The binder covered a surface made mostly of loops on a bacterial CENP-V/GFA domain-containing protein. A threonine and a methionine from a helix and a few strand residues completed the site, which mixed nonpolar side chains with hydrogen-bonding groups.

Target sequence: MGGQETEPVTGGCLCGRVRYEASARPRVHYCHCTMCRRSTGSAFAVLAWIPRRSLRWVGEERPSERRSSPIARRGFCDRCGTPITLAYDHGDEIALHAGTLDQPDAFPPGYHYGVESRLAWVDCGAGLRSGRTKERWG

Starting minibinder, 88 residues: GLVEYLAADPEAFARIAELADSGDSYIHEYGHYRAFAARARARYERSGSEADRRRLEEIQRSLRAVIRDMLEDHRRAMRRRARTGELR

The two are predicted to dock like this:
């Protein structure tokens, strides 16, 4: 155990039917990749990664899921449309969209990923470390 | 074939980045699954267990599927650009 949680990690969709709690502090980053843009309809996403085991669904409903690639599922509320999760089939972590957190200011992004696809007019996260997909894997 | 080469070769990332001009999200997923496959291979090499072998094979199958989708997305992008005059 690296440290104690000082803020609750809770959140949910716009309409309140899907709610979650997490028992681990998330690792948070900007994601500029095309799939994140299209899946959210936003210029970028902010993803808060936690261990899958630390996540509990506590609302009336669980998110609906759709496969977005051969390896990825994206969860959303089918009543109000809020995107909530991204998970890889073989990963032990799950991402929450940071905009669904109840206290998003407590968990600011620590880095950028996918900057090769960042829209030219996006100006956010100044001074944070940036990574291109190519630089990380090759 | 090309899919098998890209799944196996550590140097393949640079070549796949050149091919995936319009499908940057698949490059991201390719990178993740290459890392998953490397960790699964190392685990199987230490354990020799059937469960670890099956997990490695499953991850490798998924990696090949991502590569196929990435190459097809690239081909669609090239065809789209040719139709709109973006390529000469």
């Amino acid at each position: 155990m690296g440290g104690q949680e000082t803020e609750p990690v809770t959140g949910g969709c716009l309409c309140g039917r899907v709610r979650y709690e997490a028992s681990a502090r998330p690792r948070v980053h900007y994601c500029h990749c095309t799939m994140c843009r299209r899946s959210t309809g936003s210029a970028f996403a902010v993803l808060a990664w936690i261990p899958r085991r630390s996540l509990r669904w506590v609302g009336e409903e669980r998110p609906s899921e759709r496969r977005s690639s051969p390896i990825a599922r994206r969860g959303f509320c089918d009543r109000c449309g809020t995107p909530i999760t991204l998970a890889y089939d073989h990963g032990d972590e799950i991402a929450l969209h940071a905009g669904t957190l109840d206290q998003p200011d407590a968990f600011p992004p620590g880095y950028h990923y996918g900057v090769e696809s960042r829209l030219a007019w996006v100006d956010c996260g100044a001074g944070l470390r940036s990574g291109r997909t190519k630089e990380r894997w090759g | 074939g090309l899919v098998e080469y890209l799944a196996a070769d550590p140097e393949a990332f640079a070549r796949i980045a050149e091919l995936a001009d319009s499908g940057d999200s698949y490059i991201h997923e390719y990178g993740h699954y290459r890392a998953f496959a490397a960790r699964a291979r190392a685990r199987y090499e230490r354990s020799g267990s059937e469960a670890d072998r099956r997990r490695l094979e499953e991850i490798q199958r998924s990696l090949r599927a991502v590569i196929r989708d990435m190459l097809e997305d690239h081909r669609r992008a090239m065809r789209r650009r040719a139709r709109t005059g973006e390529l000469r």

Below, names such as I71 always denote target residues, and binder residues are given by position. At the start, the binder's third helix lay across M35, I71, Y88 and H90, its fourth met P70, I71 and H90, and its second reached the segment from T133 to G138. All structures and binding effects were computed, and none was tested by experiment. Each mutant was made from the current lead, initially the starting design.

## Mutant 1

With S to A at position 62 and E to R at position 72 introduced, predicted affinity held steady. Both sat in the fourth helix. Position 62 only grazed I71 and H90 as either residue, and position 72 had no lasting target contact, so little was at stake. Neither edit was kept.

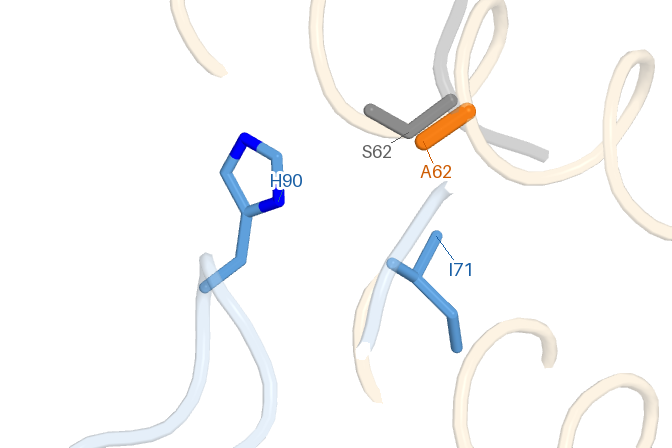
S to A at position 62 beside I71 and H90, with the old side chain gray, the new one orange and target residues blue. Here and below, any dashes link polar atoms that lie close in one sampled model; the text goes by what most predictions agree on, which may be fewer bonds.

## Mutant 2

H to M at position 32 was classed by prediction as strongly affinity-enhancing. Both side chains rested against Y88 and W137 from the third helix, but flexible, nonpolar methionine probably fitted these aromatic rings better than polar histidine. Elsewhere, position 24 gained packing with C33 and E116, and position 27 with K134, while position 13 left T133. This mutant became the current lead.

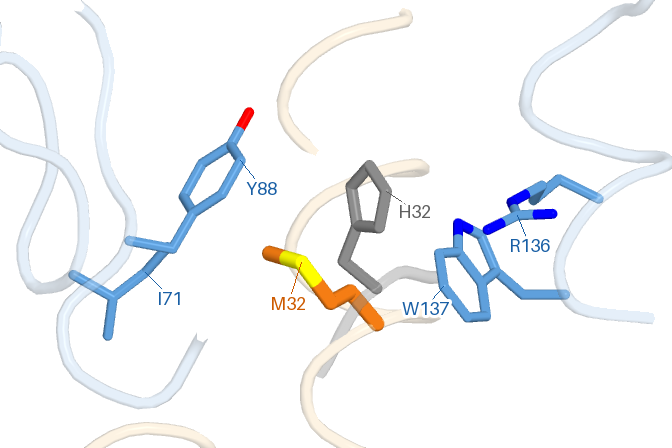
H to M at position 32, with target I71, Y88, R136 and W137.

## Mutant 3

The variant with V to W at position 66 lost much of its predicted affinity. Valine in the fourth helix had nestled against I71, whereas tryptophan met P70 and the binder shifted on the target. The large ring was probably too bulky for the space, and valine stayed.

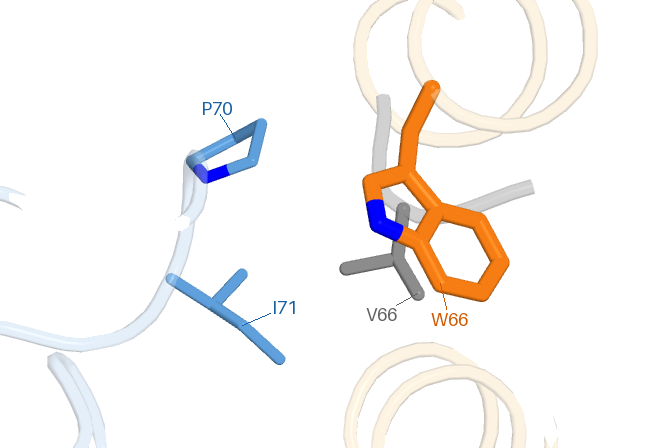
V to W at position 66, with target P70 and I71.

## Mutant 4

F to W at position 13, I to L at position 27 and F to L at position 36 together appeared inconsequential for modeled binding. Tryptophan preserved the contacts with K134, W137 and G138. Position 27 kept T133 but lost K134, and position 36, formerly against H90 and G91, now only brushed H90. These losses seemed tolerable, but the current lead was retained.

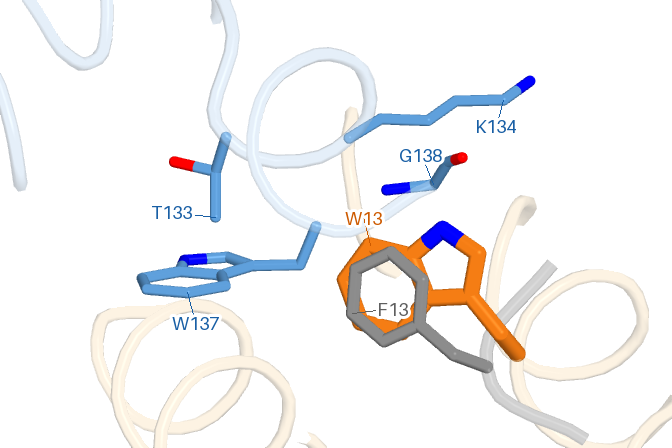
F to W at position 13, with target T133, K134, W137 and G138.

## Mutant 5

With the current lead as the baseline, A to S at position 17, R to P at position 55 and I to A at position 59 lowered predicted affinity. Position 17 still touched K134 but lost its backbone hydrogen bond to it. Alanine no longer reached H90 as isoleucine had, and proline, replacing a marginal H90 contact, may have disturbed the fourth helix. Any of these could have contributed, and all were dropped.

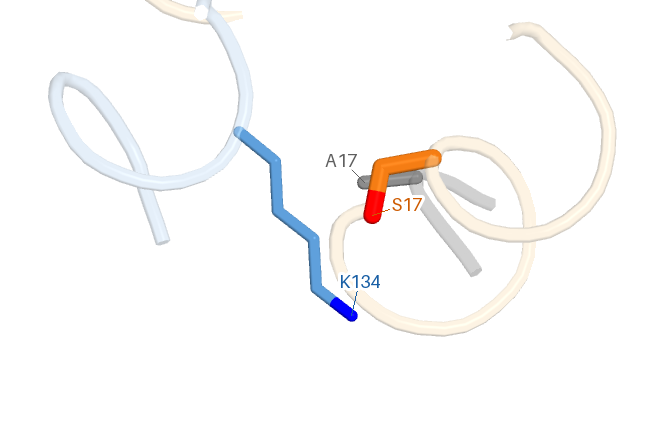
A to S at position 17, with target K134.

## Mutant 6

Relative to the current lead, the mutant with A to E at position 20 and Y to W at position 33 was expected to bind worse. Loop position 20 made no stable contact in either form. Tyrosine had lain against I71 and H90 and hydrogen-bonded to the side chain and backbone of H90. Tryptophan added contacts with Y88 and D89 but lost those bonds, suggesting that extra bulk was a poor exchange. The edits were discarded.

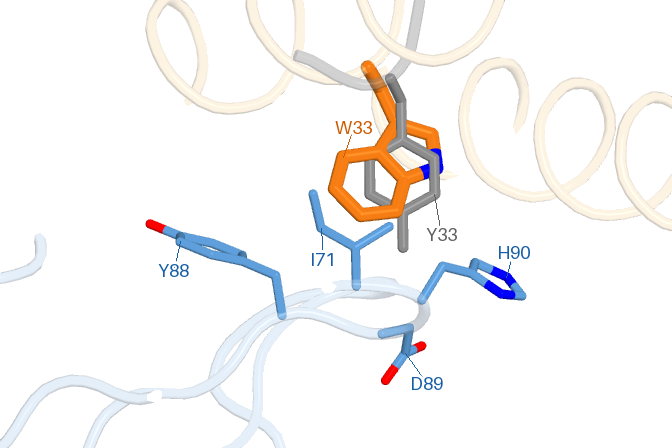
Y to W at position 33, with target I71, Y88, D89 and H90.

## Mutant 7

With F to M at position 13, A to M at position 17 and Y to P at position 26 introduced, computed affinity fell. All three positions disengaged: 13 from K134, W137 and G138, 17 from K134, and 26 from M35. The lost packing plausibly explained the decline, though no single edit could be blamed. None was carried forward.

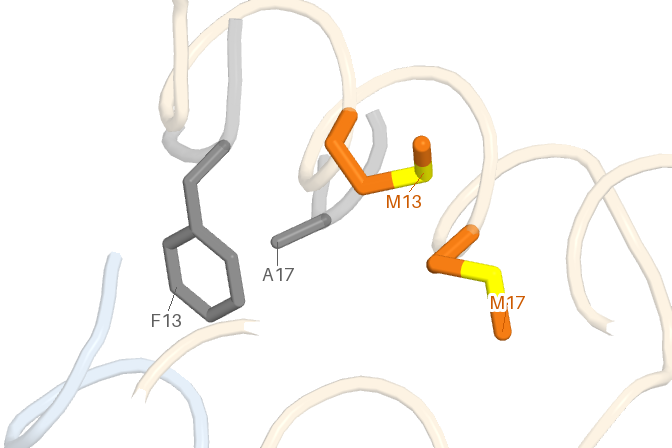
F to M at position 13 and A to M at position 17, with the old binder laid onto the new pose and no target residue close enough to draw.

## Mutant 8

S to P at position 25, Y to F at position 26 and E to N at position 29 were together classed by prediction as strongly affinity-reducing. Proline touched T34 and M35 but lacked serine's hydrogen bond to the M35 backbone, and position 26 lost M35. Asparagine, shorter than glutamate, kept I71 but lost Y88 and the hydrogen bond to S69. Altering so much of the third helix at once probably loosened its fit, and the current lead stood.

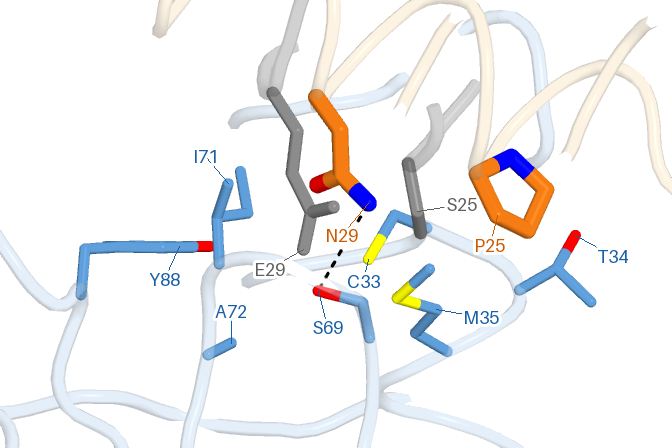
E to N at position 29 and S to P at position 25, with target C33, T34, M35, S69, I71, A72 and Y88.

## Mutant 9

The variant with only S to A at position 62 kept its predicted affinity. Either residue just skimmed I71 and H90, so the hydroxyl seemed dispensable in this setting, in agreement with mutant 1. Serine remained.

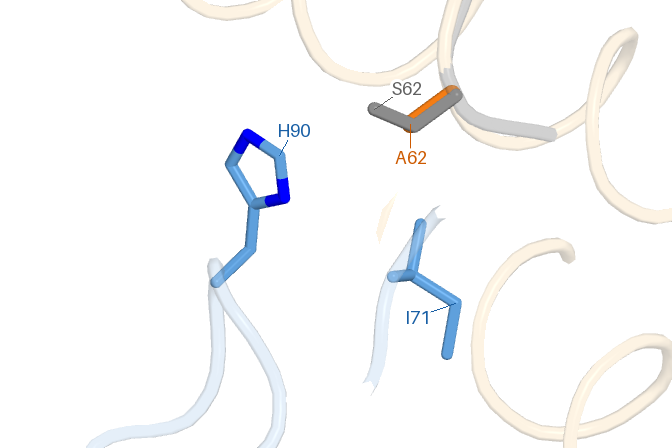
S to A at position 62, with target I71 and H90.

## Mutant 10

S to Y at position 25 and F to T at position 36 appeared to matter little for modeled binding. Position 25 lost its hold on M35, and position 36 left G91 and scarcely reached H90. Position 24 also lost its hydrogen bonds to T34. New contacts, including a salt bridge from position 21 to K134, may have compensated. The edits were not adopted.

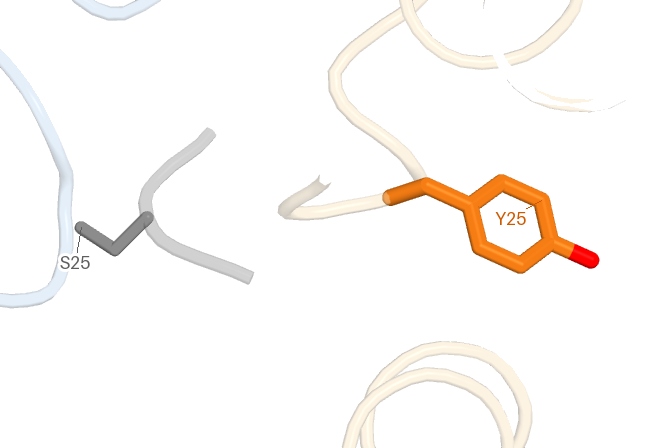
S to Y at position 25, with the old binder laid onto the new pose and no target residue near enough to draw.

## Mutant 11

Against the baseline of the current lead, H to G at position 28, E to L at position 29 and E to S at position 58 raised predicted affinity. Glycine gave up histidine's hydrogen bonds to Y88, Y113 and W137. Leucine lost the bond to S69 but added M35 to the packing with I71 and Y88, and serine hydrogen-bonded to H90, which glutamate had hardly touched.

K134 and W137 also changed partners, leaving position 13 and meeting positions 10, 11 and 14. Removing the histidine may have let this region resettle, although the contacts did not single out a cause. All three edits entered the current lead.

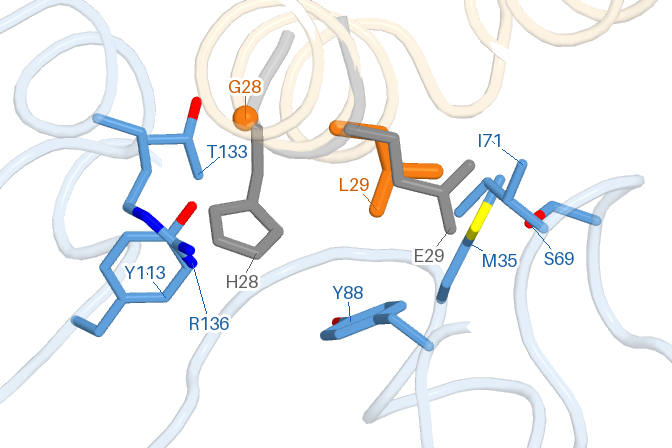
E to L at position 29 and H to G at position 28, with target M35, S69, I71, Y88, Y113, T133 and R136.

## Mutant 12

Compared with the current lead, the mutant with D to N at position 21 and D to N at position 69 was predicted to bind worse. Loop position 21 still grazed T34, and position 69 in the fourth helix still lay against P70. Each edit removed a negative charge, but the contacts did not explain the decline. Both aspartates stayed.

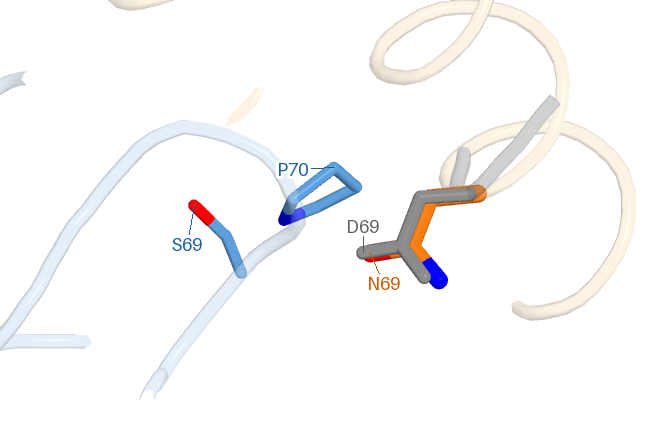
D to N at binder position 69, with target S69 and P70.

## Mutant 13

With Y to K at position 33 introduced, predicted affinity fell sharply. The mutant could not be placed reliably on the target, so its contacts were unknown. A charged amine was probably unsuited to the spot against I71 and H90 that tyrosine had filled. The edit was rejected.

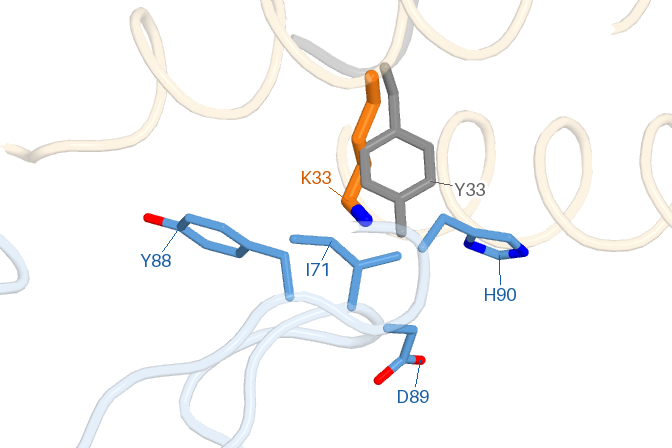
Y to K at position 33, laid onto the earlier design's pose, with target I71, Y88, D89 and H90.

## Mutant 14

For D to H at position 21, D to L at position 24 and Y to M at position 26, the computed classification was strongly affinity-reducing. The aspartate at position 24 had hydrogen-bonded to T34 and S117, which a leucine side chain cannot do, and this position lost contact altogether. Position 21 left T34, and position 26 retained only a light touch on M35. Losing the polar anchor was a plausible but unisolated cause. The current lead was unchanged.

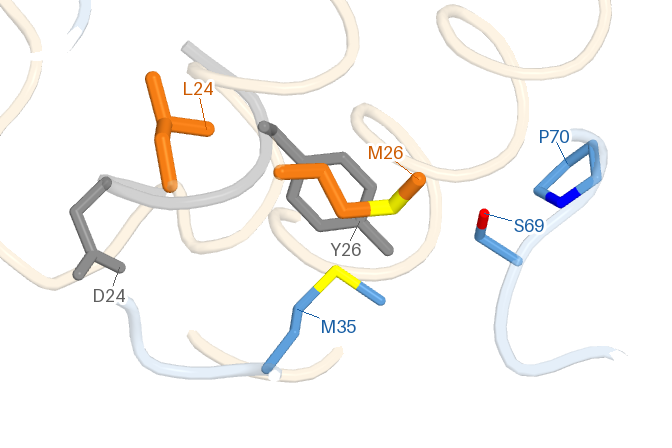
D to L at position 24 and Y to M at position 26, with the old binder laid onto the new pose beside target M35, S69 and P70.

## Mutant 15

The variant with S to E at position 22, R to E at position 55 and D to N at position 69 suffered a large loss of predicted affinity. Loop position 22 came away from T34 and M35, perhaps because glutamate was too large or too charged. At position 55, glutamate could not replace arginine as a hydrogen-bond donor to the H90 backbone. Position 69 remained against P70. None of the edits was kept.

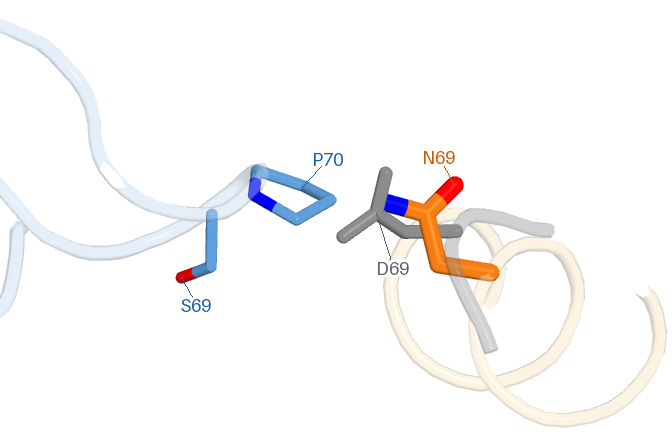
D to N at binder position 69, beside target S69 and P70.

## Mutant 16

L to E at position 29 and Y to M at position 33 together appeared beneficial to modeled binding. The restored glutamate gave up M35 but regained the hydrogen bond to S69 while still contacting I71 and Y88. Methionine kept tyrosine's packing with I71 and H90 without its hydrogen bonds, suggesting that those bonds were not essential. H90 also exchanged a hydrogen bond with position 58 for one with position 62. Both edits joined the current lead.

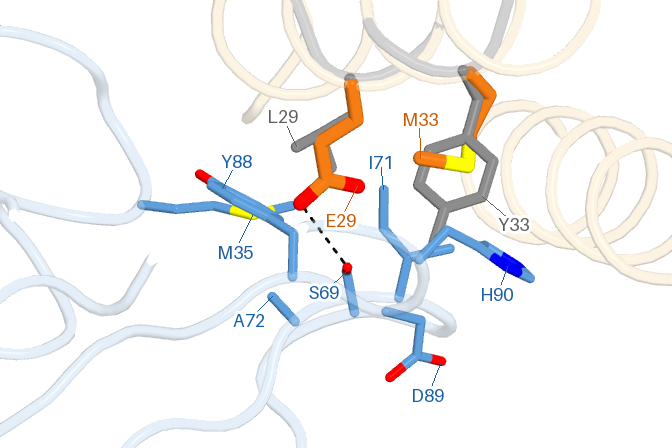
L to E at position 29 and Y to M at position 33, with target M35, S69, I71, A72, Y88, D89 and H90.

## The resulting design

Mutant 16 ranked best overall and was predicted to bind far better than the start. It carried H to G at position 28, H to M at position 32, Y to M at position 33 and E to S at position 58.

Final sequence: GLVEYLAADPEAFARIAELADSGDSYIGEYGMMRAFAARARARYERSGSEADRRRLESIQRSLRAVIRDMLEDHRRAMRRRARTGELR

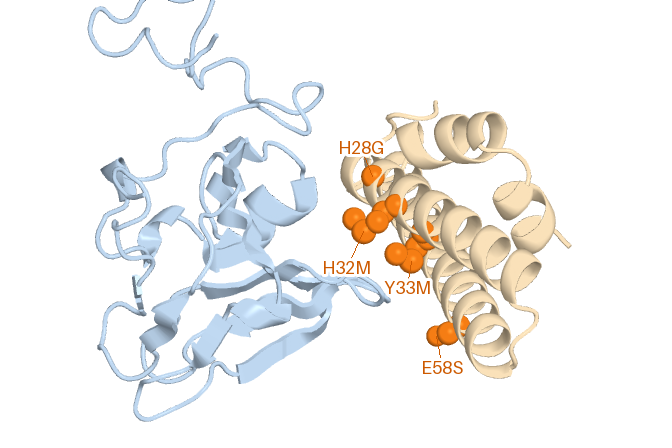
The whole final complex, with the target pale blue, the binder pale orange and side chains that differ from the start as orange spheres.

The predictions favored moderately sized nonpolar side chains at the center of the interface: methionine at position 32 against Y88, the only gain traced to a single edit, methionine or tyrosine at 33 against I71 and H90, and valine at 66 against I71. Combined edits gave less direct support to tyrosine at 26 on M35 and isoleucine at 59 on H90. They likewise favored serine at 22 near T34, aspartate at 24 bonding to T34 and S117, glutamate at 29 bonding to S69, and aspartate at 69 beside P70. Position 28 needed no side chain, and position 36 tolerated smaller ones.

The predictions argued most clearly against lysine at position 33 and tryptophan at 66. More tentatively, they disfavored tryptophan at 33, prolines in the contacting helices, and glutamates at 22 and 55.